Mutating a minibinder against a BolA family transcriptional regulator

The surface this binder covers is the exposed edge of a beta sheet, together with the helices and loops beside it. The edge offers backbone hydrogen bonds, while the helices present a mix of nonpolar, aromatic and charged side chains. The target is a BolA family transcriptional regulator from Pseudomonadota, and the binder is a 92-residue miniprotein. All structures and binding outcomes here are computed, not measured.

Target sequence: MSAATIELLRQRLVVLQPESVSIQDDSHLHAGHAGARDGGHYQLQIVAQVFAGKSTIARHRMIYDAAGDLMRGSIHALSIRAEAPGEV

Starting binder sequence: SLEIYIRGYHKDGKIKTNAAFSESKLTKDAIDAFKEVKKLDIKTEKELVKAIKKFGKTMKKILKEKGIDEEIHITPDVEGEELETFTVSANN

In silico complex, binder last:
Amino acid sequence: MSAATIELLRQRLVVLQPESVSIQDDSHLHAGHAGARDGGHYQLQIVAQVFAGKSTIARHRMIYDAAGDLMRGSIHALSIRAEAPGEV
Amino acid sequence: SLEIYIRGYHKDGKIKTNAAFSESKLTKDAIDAFKEVKKLDIKTEKELVKAIKKFGKTMKKILKEKGIDEEIHITPDVEGEELETFTVSANN
């Protein structure tokens, strides 16, 4: 289920030593019928010092690599806000 | 700008895809349009590039329809091997 996916993703992101992580399952907002189609769309907000000085694409790659095989299964699209501390 | 990282991977003789999207006014539209790429039966990197270019044309149409002056940067790879990047705007 999506709760299990969120918890797994949260656990995977620990390797980035984030200061904060927030994950929402956005796919259930459109689940009026075929909600179990291709897996889920998730929204991620993450703050981590390791993102400091890195481009958005570099931050996305770090997150994608941490998520690993979740991106090949239950996560089909990921919307990301990735910030270093103090970037707000 | 909207940054889109599209990653392909080989499975069952095909190239499957997923994507990561930065937050933007366009992100929901981009996720919806990307579903069309995921439906395609893609077997080669050449076919993947063609599908990504079609996705770019869809996003260009949306940019024009909404009157948005924003660039979309698409960075594709296949299992970590980077392919050609694309920039999309209402005027290109």
């Amino acid at each position: 289920m999506s709760a299990a996916t969120i918890e797994l993703l949260r656990q995977r992101l620990v390797v980035l030593q984030p200061e904060s992580v927030s994950i929402q399952d956005d796919s259930h907002l459109h689940a009026g019928h075929a909600g179990a189609r291709d897996g889920g769309h998730y929204q991620l907000q993450i703050v981590a010092q390791v993102f400091a000085g890195k481009s958005t694409i570099a931050r996305h790659r770090m997150i994608y690599d941490a998520a690993g095989d979740l991106m090949r299964g239950s996560i089909h699209a990921l919307s990301i806000r990735a910030e270093a501390p103090g970037e707000v | 700008s909207l940054e889109i990282y599209i990653r392909g991977y080989h499975k069952d003789g095909k190239i499957k895809t997923n994507a990561a999207f930065s937050e933007s006014k366009l992100t929901k539209d981009a996720i919806d349009a990307f579903k069309e790429v995921k439906k395609l039966d893609i077997k080669t990197e050449k076919e993947l590039v063609k599908a990504i270019k079609k996705f770019g044309k869809t996003m260009k149409k949306i940019l024009k329809e909404k009157g948005i002056d924003e660039e979309i940067h698409i960075t594709p790879d296949v299992e970590g091997e980077e392919l050609e990047t694309f920039t999309v705007s209402a005027n290109n």

In the starting model, the binder's second strand pairs with the target's edge strand at L78 and I80. Its first and third strands face the target's helical surface, and its first helix reaches several target histidines. Each variant is made from the running best, initially this starting design, and compared with it.

E82P replaces a binder loop glutamate that forms a salt bridge with target R61. Does it weaken predicted binding?

Prediction: No, it strengthens it, and the variant becomes the running best. P82 has no steady target contact. Binder N18 trades target Y64 for the backbone of I75, binder K38 gains a hydrogen bond to the target H76 backbone, and binder A19 loses its bond to target L78. Proline may help by stiffening the loop.

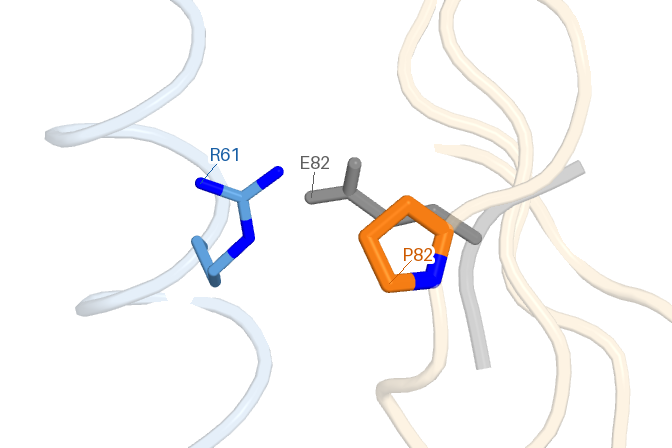
E82P near target R61, with the old side chain in gray, the new one in orange and the target's residues in blue. Throughout, dashed lines are the polar contacts of just the one model drawn; the text counts only contacts that most of the models share.

R7M changes a first-strand arginine that rests against target Y64, pairs with D65 and lies near the like charge of R61. What is the modelled verdict: tighter, looser or the same binding?

Prediction: Looser. Methionine touches target M71 and R72 instead, and binder T75 loses contact with target I57. Giving up the salt bridge probably costs more than is gained by easing repulsion.

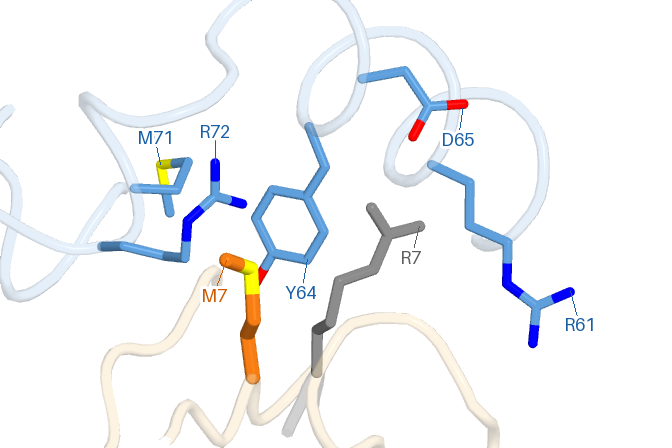
R7M with target R61, Y64, D65, M71 and R72.

F21L alters a second-strand residue whose backbone hydrogen-bonds to target L78 and I80. Would you keep this variant or drop it?

Prediction: Drop it; computed binding suffers. Leucine retains the backbone bonds, but binder Y5 loses its packing against target R61 and Y64. The aromatic ring may help seat the binder's sheet.

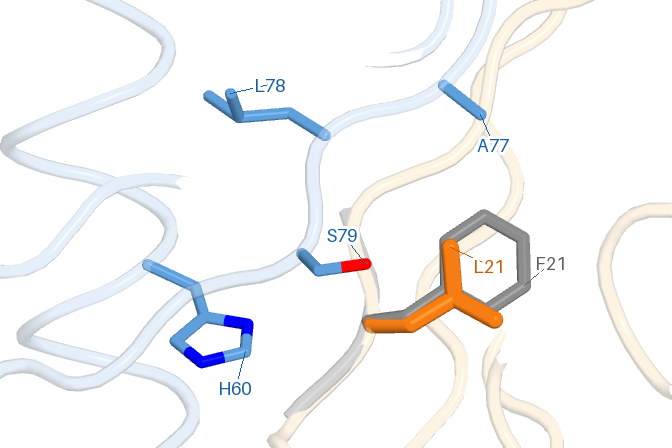
F21L with target H60, A77, L78 and S79.

D77M replaces a third-strand aspartate that only grazes target R61. Is the variant predicted to strengthen or weaken binding?

Prediction: It should weaken it greatly. The model no longer places the binder reliably, so there are no new contacts to interpret. The aspartate's faint contact does not explain so large a loss.

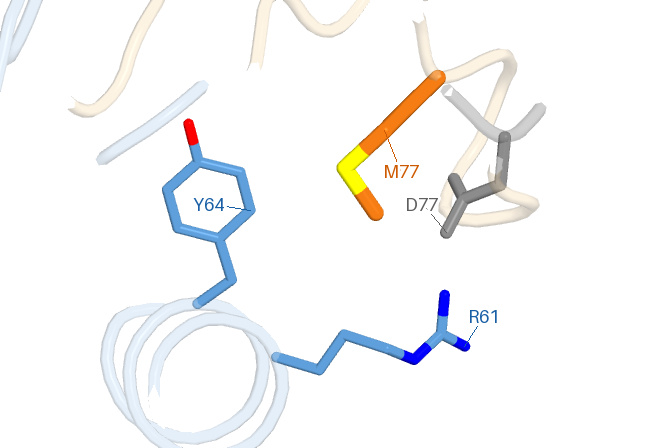
D77M beside target R61 and Y64.

F21V puts valine in place of the binder phenylalanine that pairs through its backbone with target L78 and I80. Does this weaken modelled binding?

Prediction: Yes, by a wide margin. The pairing survives, though binder N18 and K38 lose their bonds to the backbone of target I75 and H76. Valine usually suits strands, so the loss suggests that side-chain size or shape matters more here.

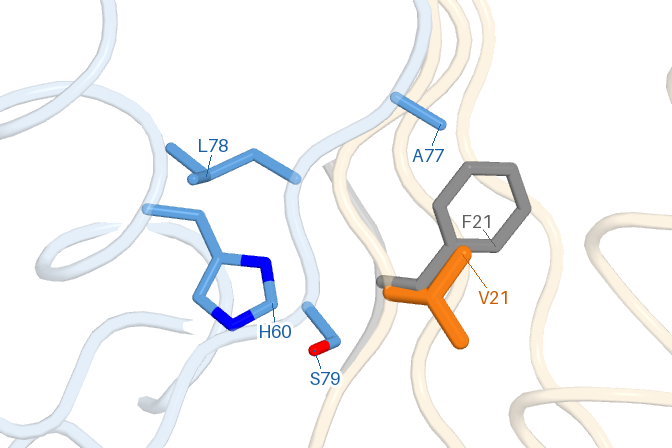
F21V alongside target H60, A77, L78 and S79.

R7Y exchanges the binder arginine that contacts target Y64 and D65 for tyrosine. Is the expected binding tighter, looser or the same?

Prediction: Much looser. Y7 still touches target Y64, but the salt bridge is gone and binder Y5 loses its own contact with Y64. Both methionine and tyrosine are uncharged, which points to the pairing with target D65 as important.

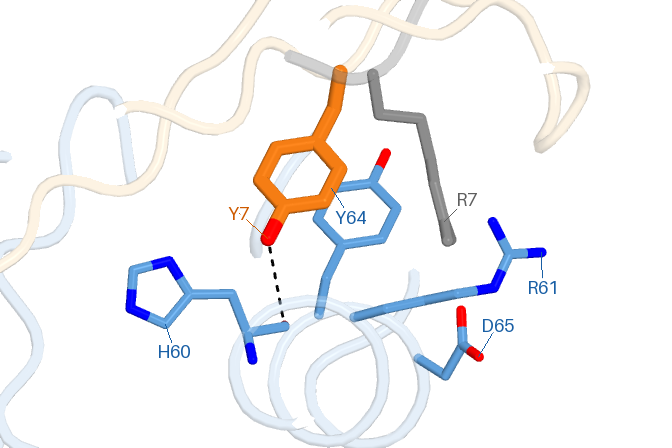
R7Y with target H60, R61, Y64 and D65.

T75L changes a third-strand threonine that lies against target I57. Should this variant be kept or dropped?

Prediction: Drop it; predicted binding suffers badly. Leucine still meets target I57, while binder Y5 loses contact with target H60. A more hydrophobic residue seems a natural partner for isoleucine, but the extra bulk may disturb neighboring packing.

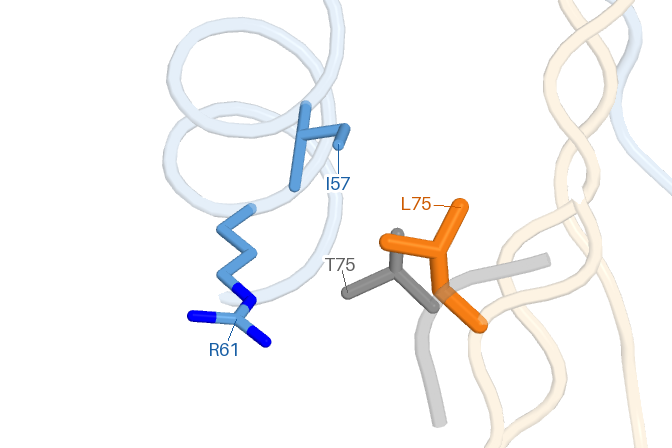
T75L near target I57 and R61.

A20Y replaces a second-strand alanine whose methyl group touches target I80. Is binding predicted to become stronger or weaker?

Prediction: Far weaker. No dependable arrangement of the complex emerges. Tyrosine is probably too large for this space, and could push apart the strands that join the two proteins.

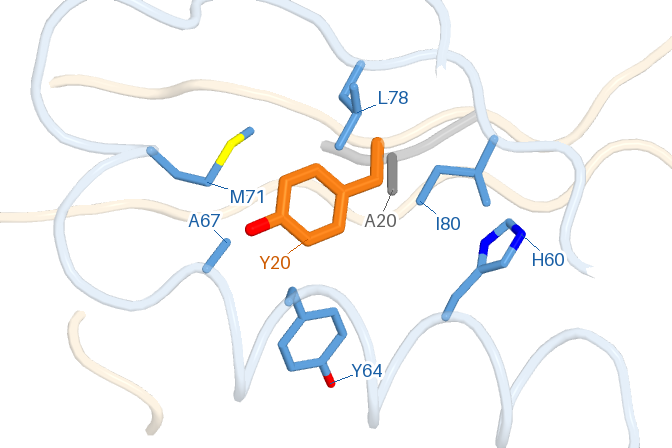
A20Y among target H60, Y64, A67, M71, L78 and I80.

Y9Q removes a first-strand tyrosine that leans on target R72. Does it weaken computed binding?

Prediction: Yes, greatly. Glutamine still reaches target R72, but binder I31 loses target A77 and binder K38 loses its bond to target H76. A broad aromatic face likely supports arginine better than a flexible amide does.

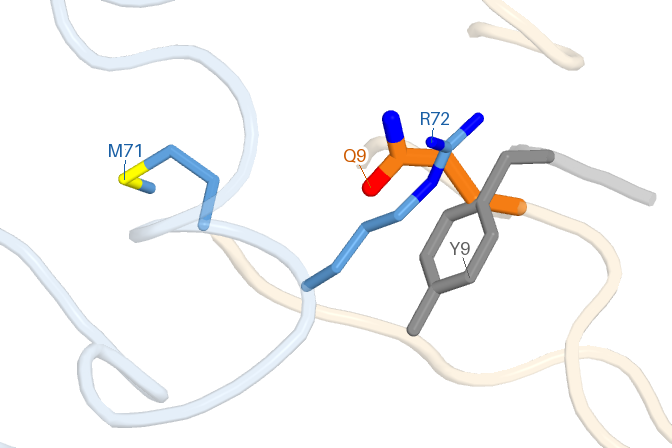
Y9Q beside target M71 and R72.

E23A trims a binder loop glutamate that touches target R81 and forms a salt bridge with it. What is the predicted verdict: tighter, looser or the same?

Prediction: Much looser. Alanine stays against target R81 and gains a backbone hydrogen bond with I80, but cannot pair charges. The acidic group may help secure this end of the paired strands.

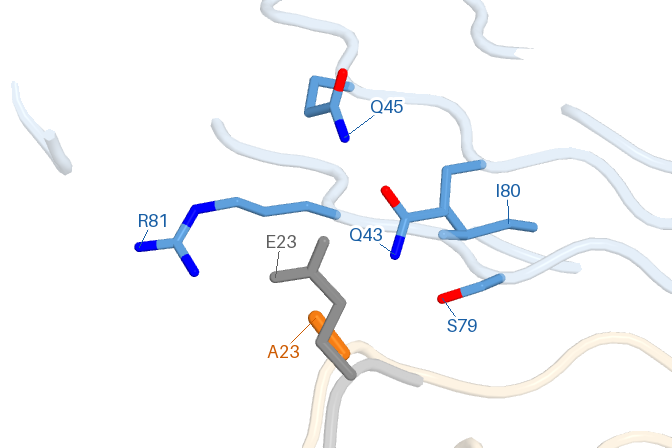
E23A with target Q43, Q45, S79, I80 and R81.

Y5V shrinks a first-strand tyrosine that nestles against target H60, R61 and Y64 and hydrogen-bonds to R61. Would you keep it or drop it?

Prediction: Drop it; modelled binding suffers. Valine touches target I57 and Y64 but leaves H60 and R61. It appears too short to span this part of the helix.

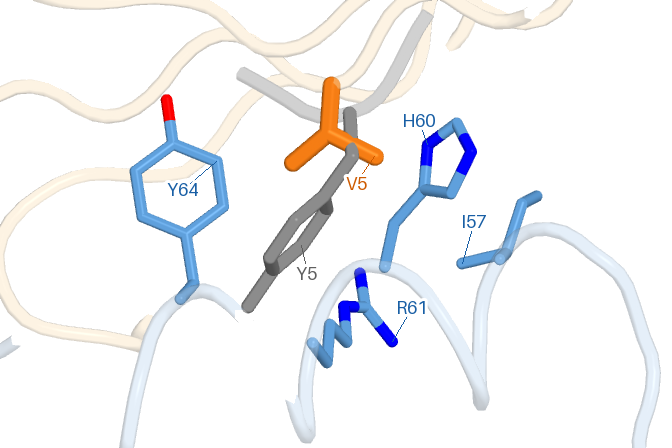
Y5V with target I57, H60, R61 and Y64.

Y5D puts an acid in place of the same binder tyrosine, which spans target H60, R61 and Y64. Is this predicted to strengthen or weaken binding?

Prediction: It is expected to weaken it. Aspartate forms a salt bridge with target R61 and keeps contact with Y64, but loses H60. The charge pair apparently cannot replace the surface that tyrosine covers.

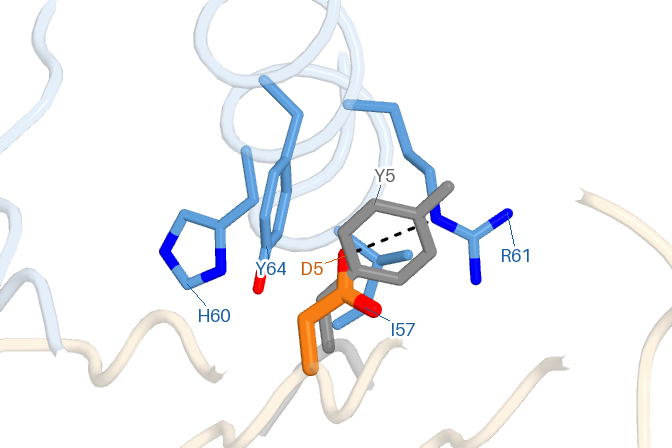
Y5D facing target I57, H60, R61 and Y64.

Y5R introduces a positive charge where the binder tyrosine meets target H60, R61 and Y64. Does it weaken predicted binding?

Prediction: Yes, severely. Arginine touches only target Y64. Lost packing and repulsion from target R61 plausibly add together.

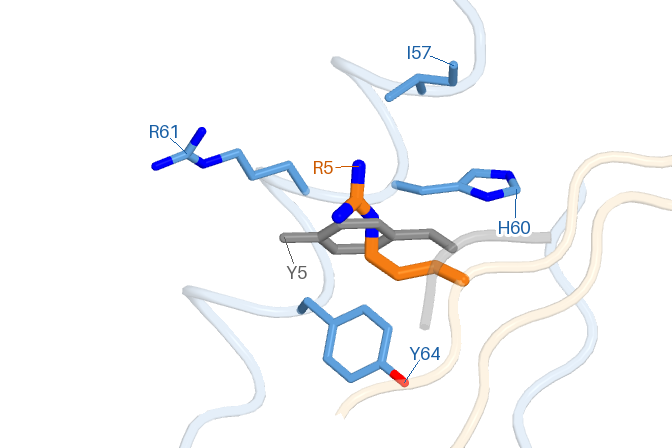
Y5R near target I57, H60, R61 and Y64.

D77A removes the charge of the binder aspartate that sits just within reach of target R61. Is modelled binding tighter, looser or the same?

Prediction: Much looser. Alanine makes no lasting target contact, and binder Y5 and I31 lose target H60 and A77, respectively. Direct contacts explain little, but the losses with both alanine and methionine suggest that a negative charge near target R61 is useful.

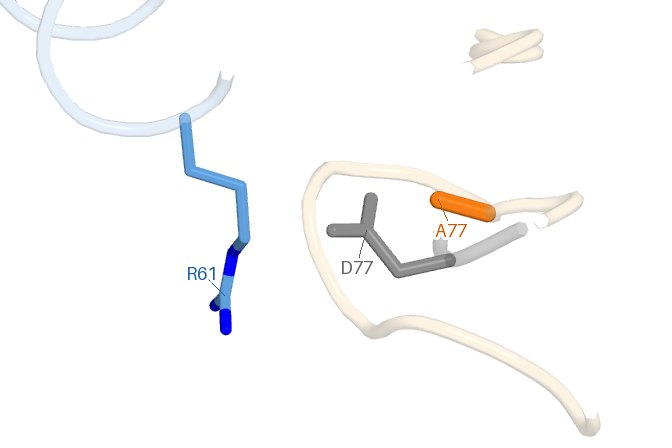
D77A beside target R61.

E3D shortens a first-strand glutamate that rests on target T56. Would you keep this variant or drop it?

Prediction: Keep it; computed binding improves, and the running best now carries E82P and E3D. Aspartate touches the same target threonine, so the contacts do not explain the gain. A shorter side chain may give up less freedom on binding.

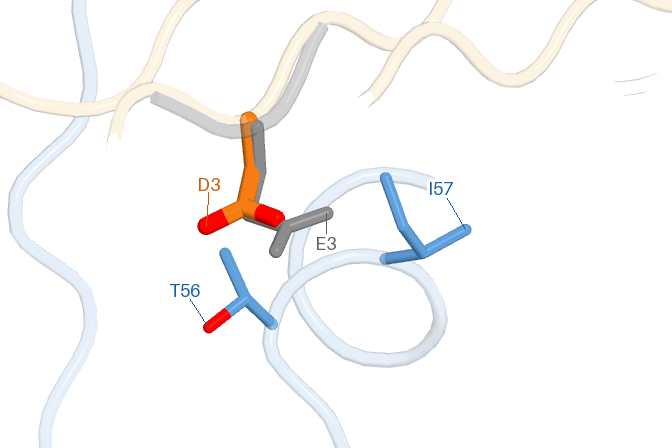
E3D with target T56 and I57.

Y5Q replaces the binder tyrosine, which in the running best now covers target I57, H60, R61 and Y64. Is binding predicted to strengthen or weaken?

Prediction: It should weaken. Glutamine touches target I57 and Y64 and hydrogen-bonds to H60, but loses R61. The polar contact seems only a partial substitute for tyrosine's fit.

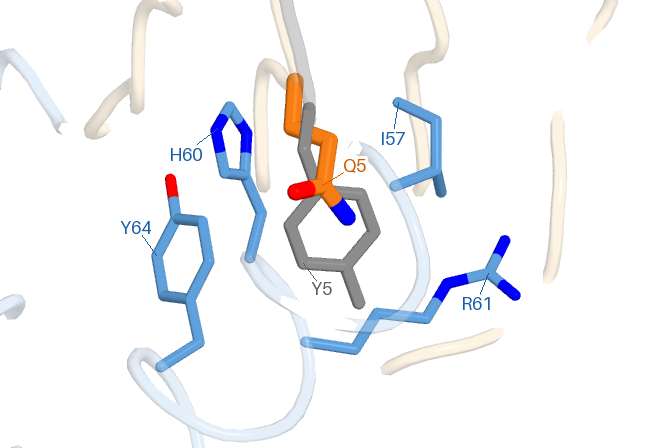
Y5Q alongside target I57, H60, R61 and Y64.

Y5F removes just the hydroxyl from that binder tyrosine, set against target I57, H60, R61 and Y64. Does this weaken modelled binding?

Prediction: Yes, greatly. The ring keeps target H60, R61 and Y64 but loses I57. The hydroxyl may help position the ring, although the contacts do not explain why phenylalanine costs more than valine, which also lacks it.

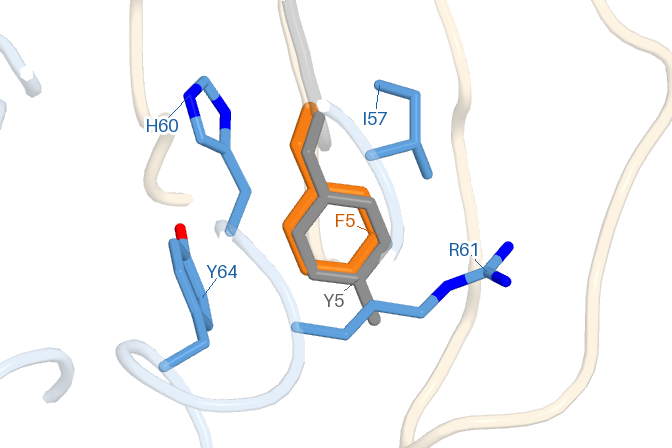
Y5F against target I57, H60, R61 and Y64.

A20V adds two methyl groups to the second-strand alanine, which now touches target H60. What is the computed verdict: tighter, looser or the same?

Prediction: Tighter, and A20V joins E82P and E3D in the running best. Valine contacts target H60, Y64, L78 and I80, and binder K35 gains a salt bridge with target D38. Valine probably fills a hollow between the target's helix and edge strand that alanine leaves partly empty and tyrosine overfills.

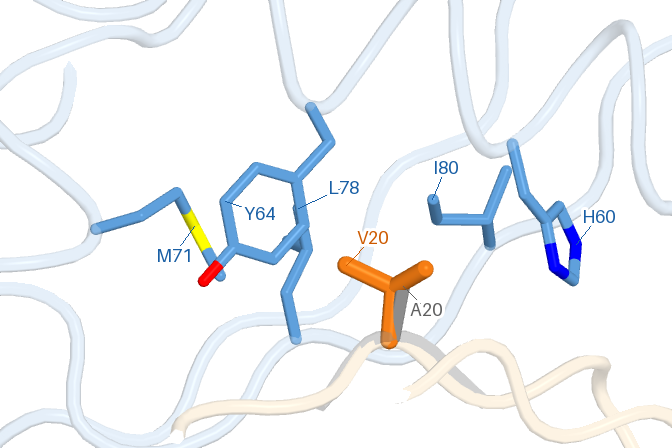
A20V among target H60, Y64, M71, L78 and I80.

F21D swaps in an acid for the binder phenylalanine whose backbone pairs with target L78 and I80. Would you keep it or drop it?

Prediction: Drop it; expected binding suffers badly. Aspartate preserves the pairing and adds a hydrogen bond to target S79, but binder K35 and K38 lose their salt bridge to target D38 and hydrogen bond to target H76, respectively. As with leucine and valine, losing the ring may alter how the binder sits.

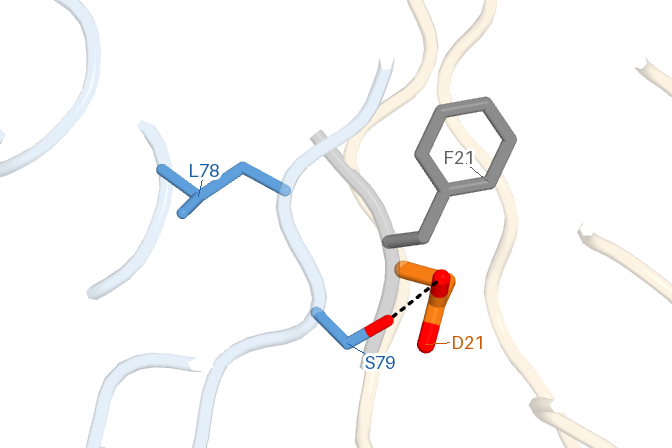
F21D beside target L78 and S79.

The overall best design carries E3D, A20V and E82P. It is predicted to bind far better than the starting design, and its interface is modelled with confidence.

Final binder sequence: SLDIYIRGYHKDGKIKTNAVFSESKLTKDAIDAFKEVKKLDIKTEKELVKAIKKFGKTMKKILKEKGIDEEIHITPDVEGEPLETFTVSANN

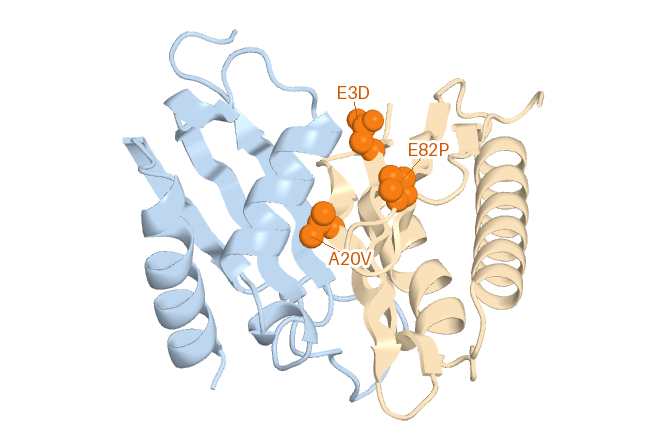
The whole final complex, with the target in pale blue, the binder in pale orange and the side chains changed by E3D, A20V and E82P as orange spheres.

The predictions favor a binder that pairs a strand with target L78 and I80 and fits closely against the neighboring helix. On that strand, binder position 20 does best with a small branched hydrophobic residue, valine, and position 21 with phenylalanine. Just beyond it, glutamate is preferred at 23, where in the final model it touches target R81 and hydrogen-bonds to Q45.

Across the helical surface, the models favor tyrosine at binder position 5 over target I57, H60, R61 and Y64, arginine at 7 opposite target D65, and tyrosine at 9 against target R72. Around these, they prefer aspartate at binder positions 3 and 77, compact threonine at 75 and proline in the loop at 82.

The predictions argue against bulky residues at binder positions 20 and 75, against removing the charges at 7, 23 and 77, and against replacing the aromatic residues at 5, 9 and 21, even by a change as small as Y5F.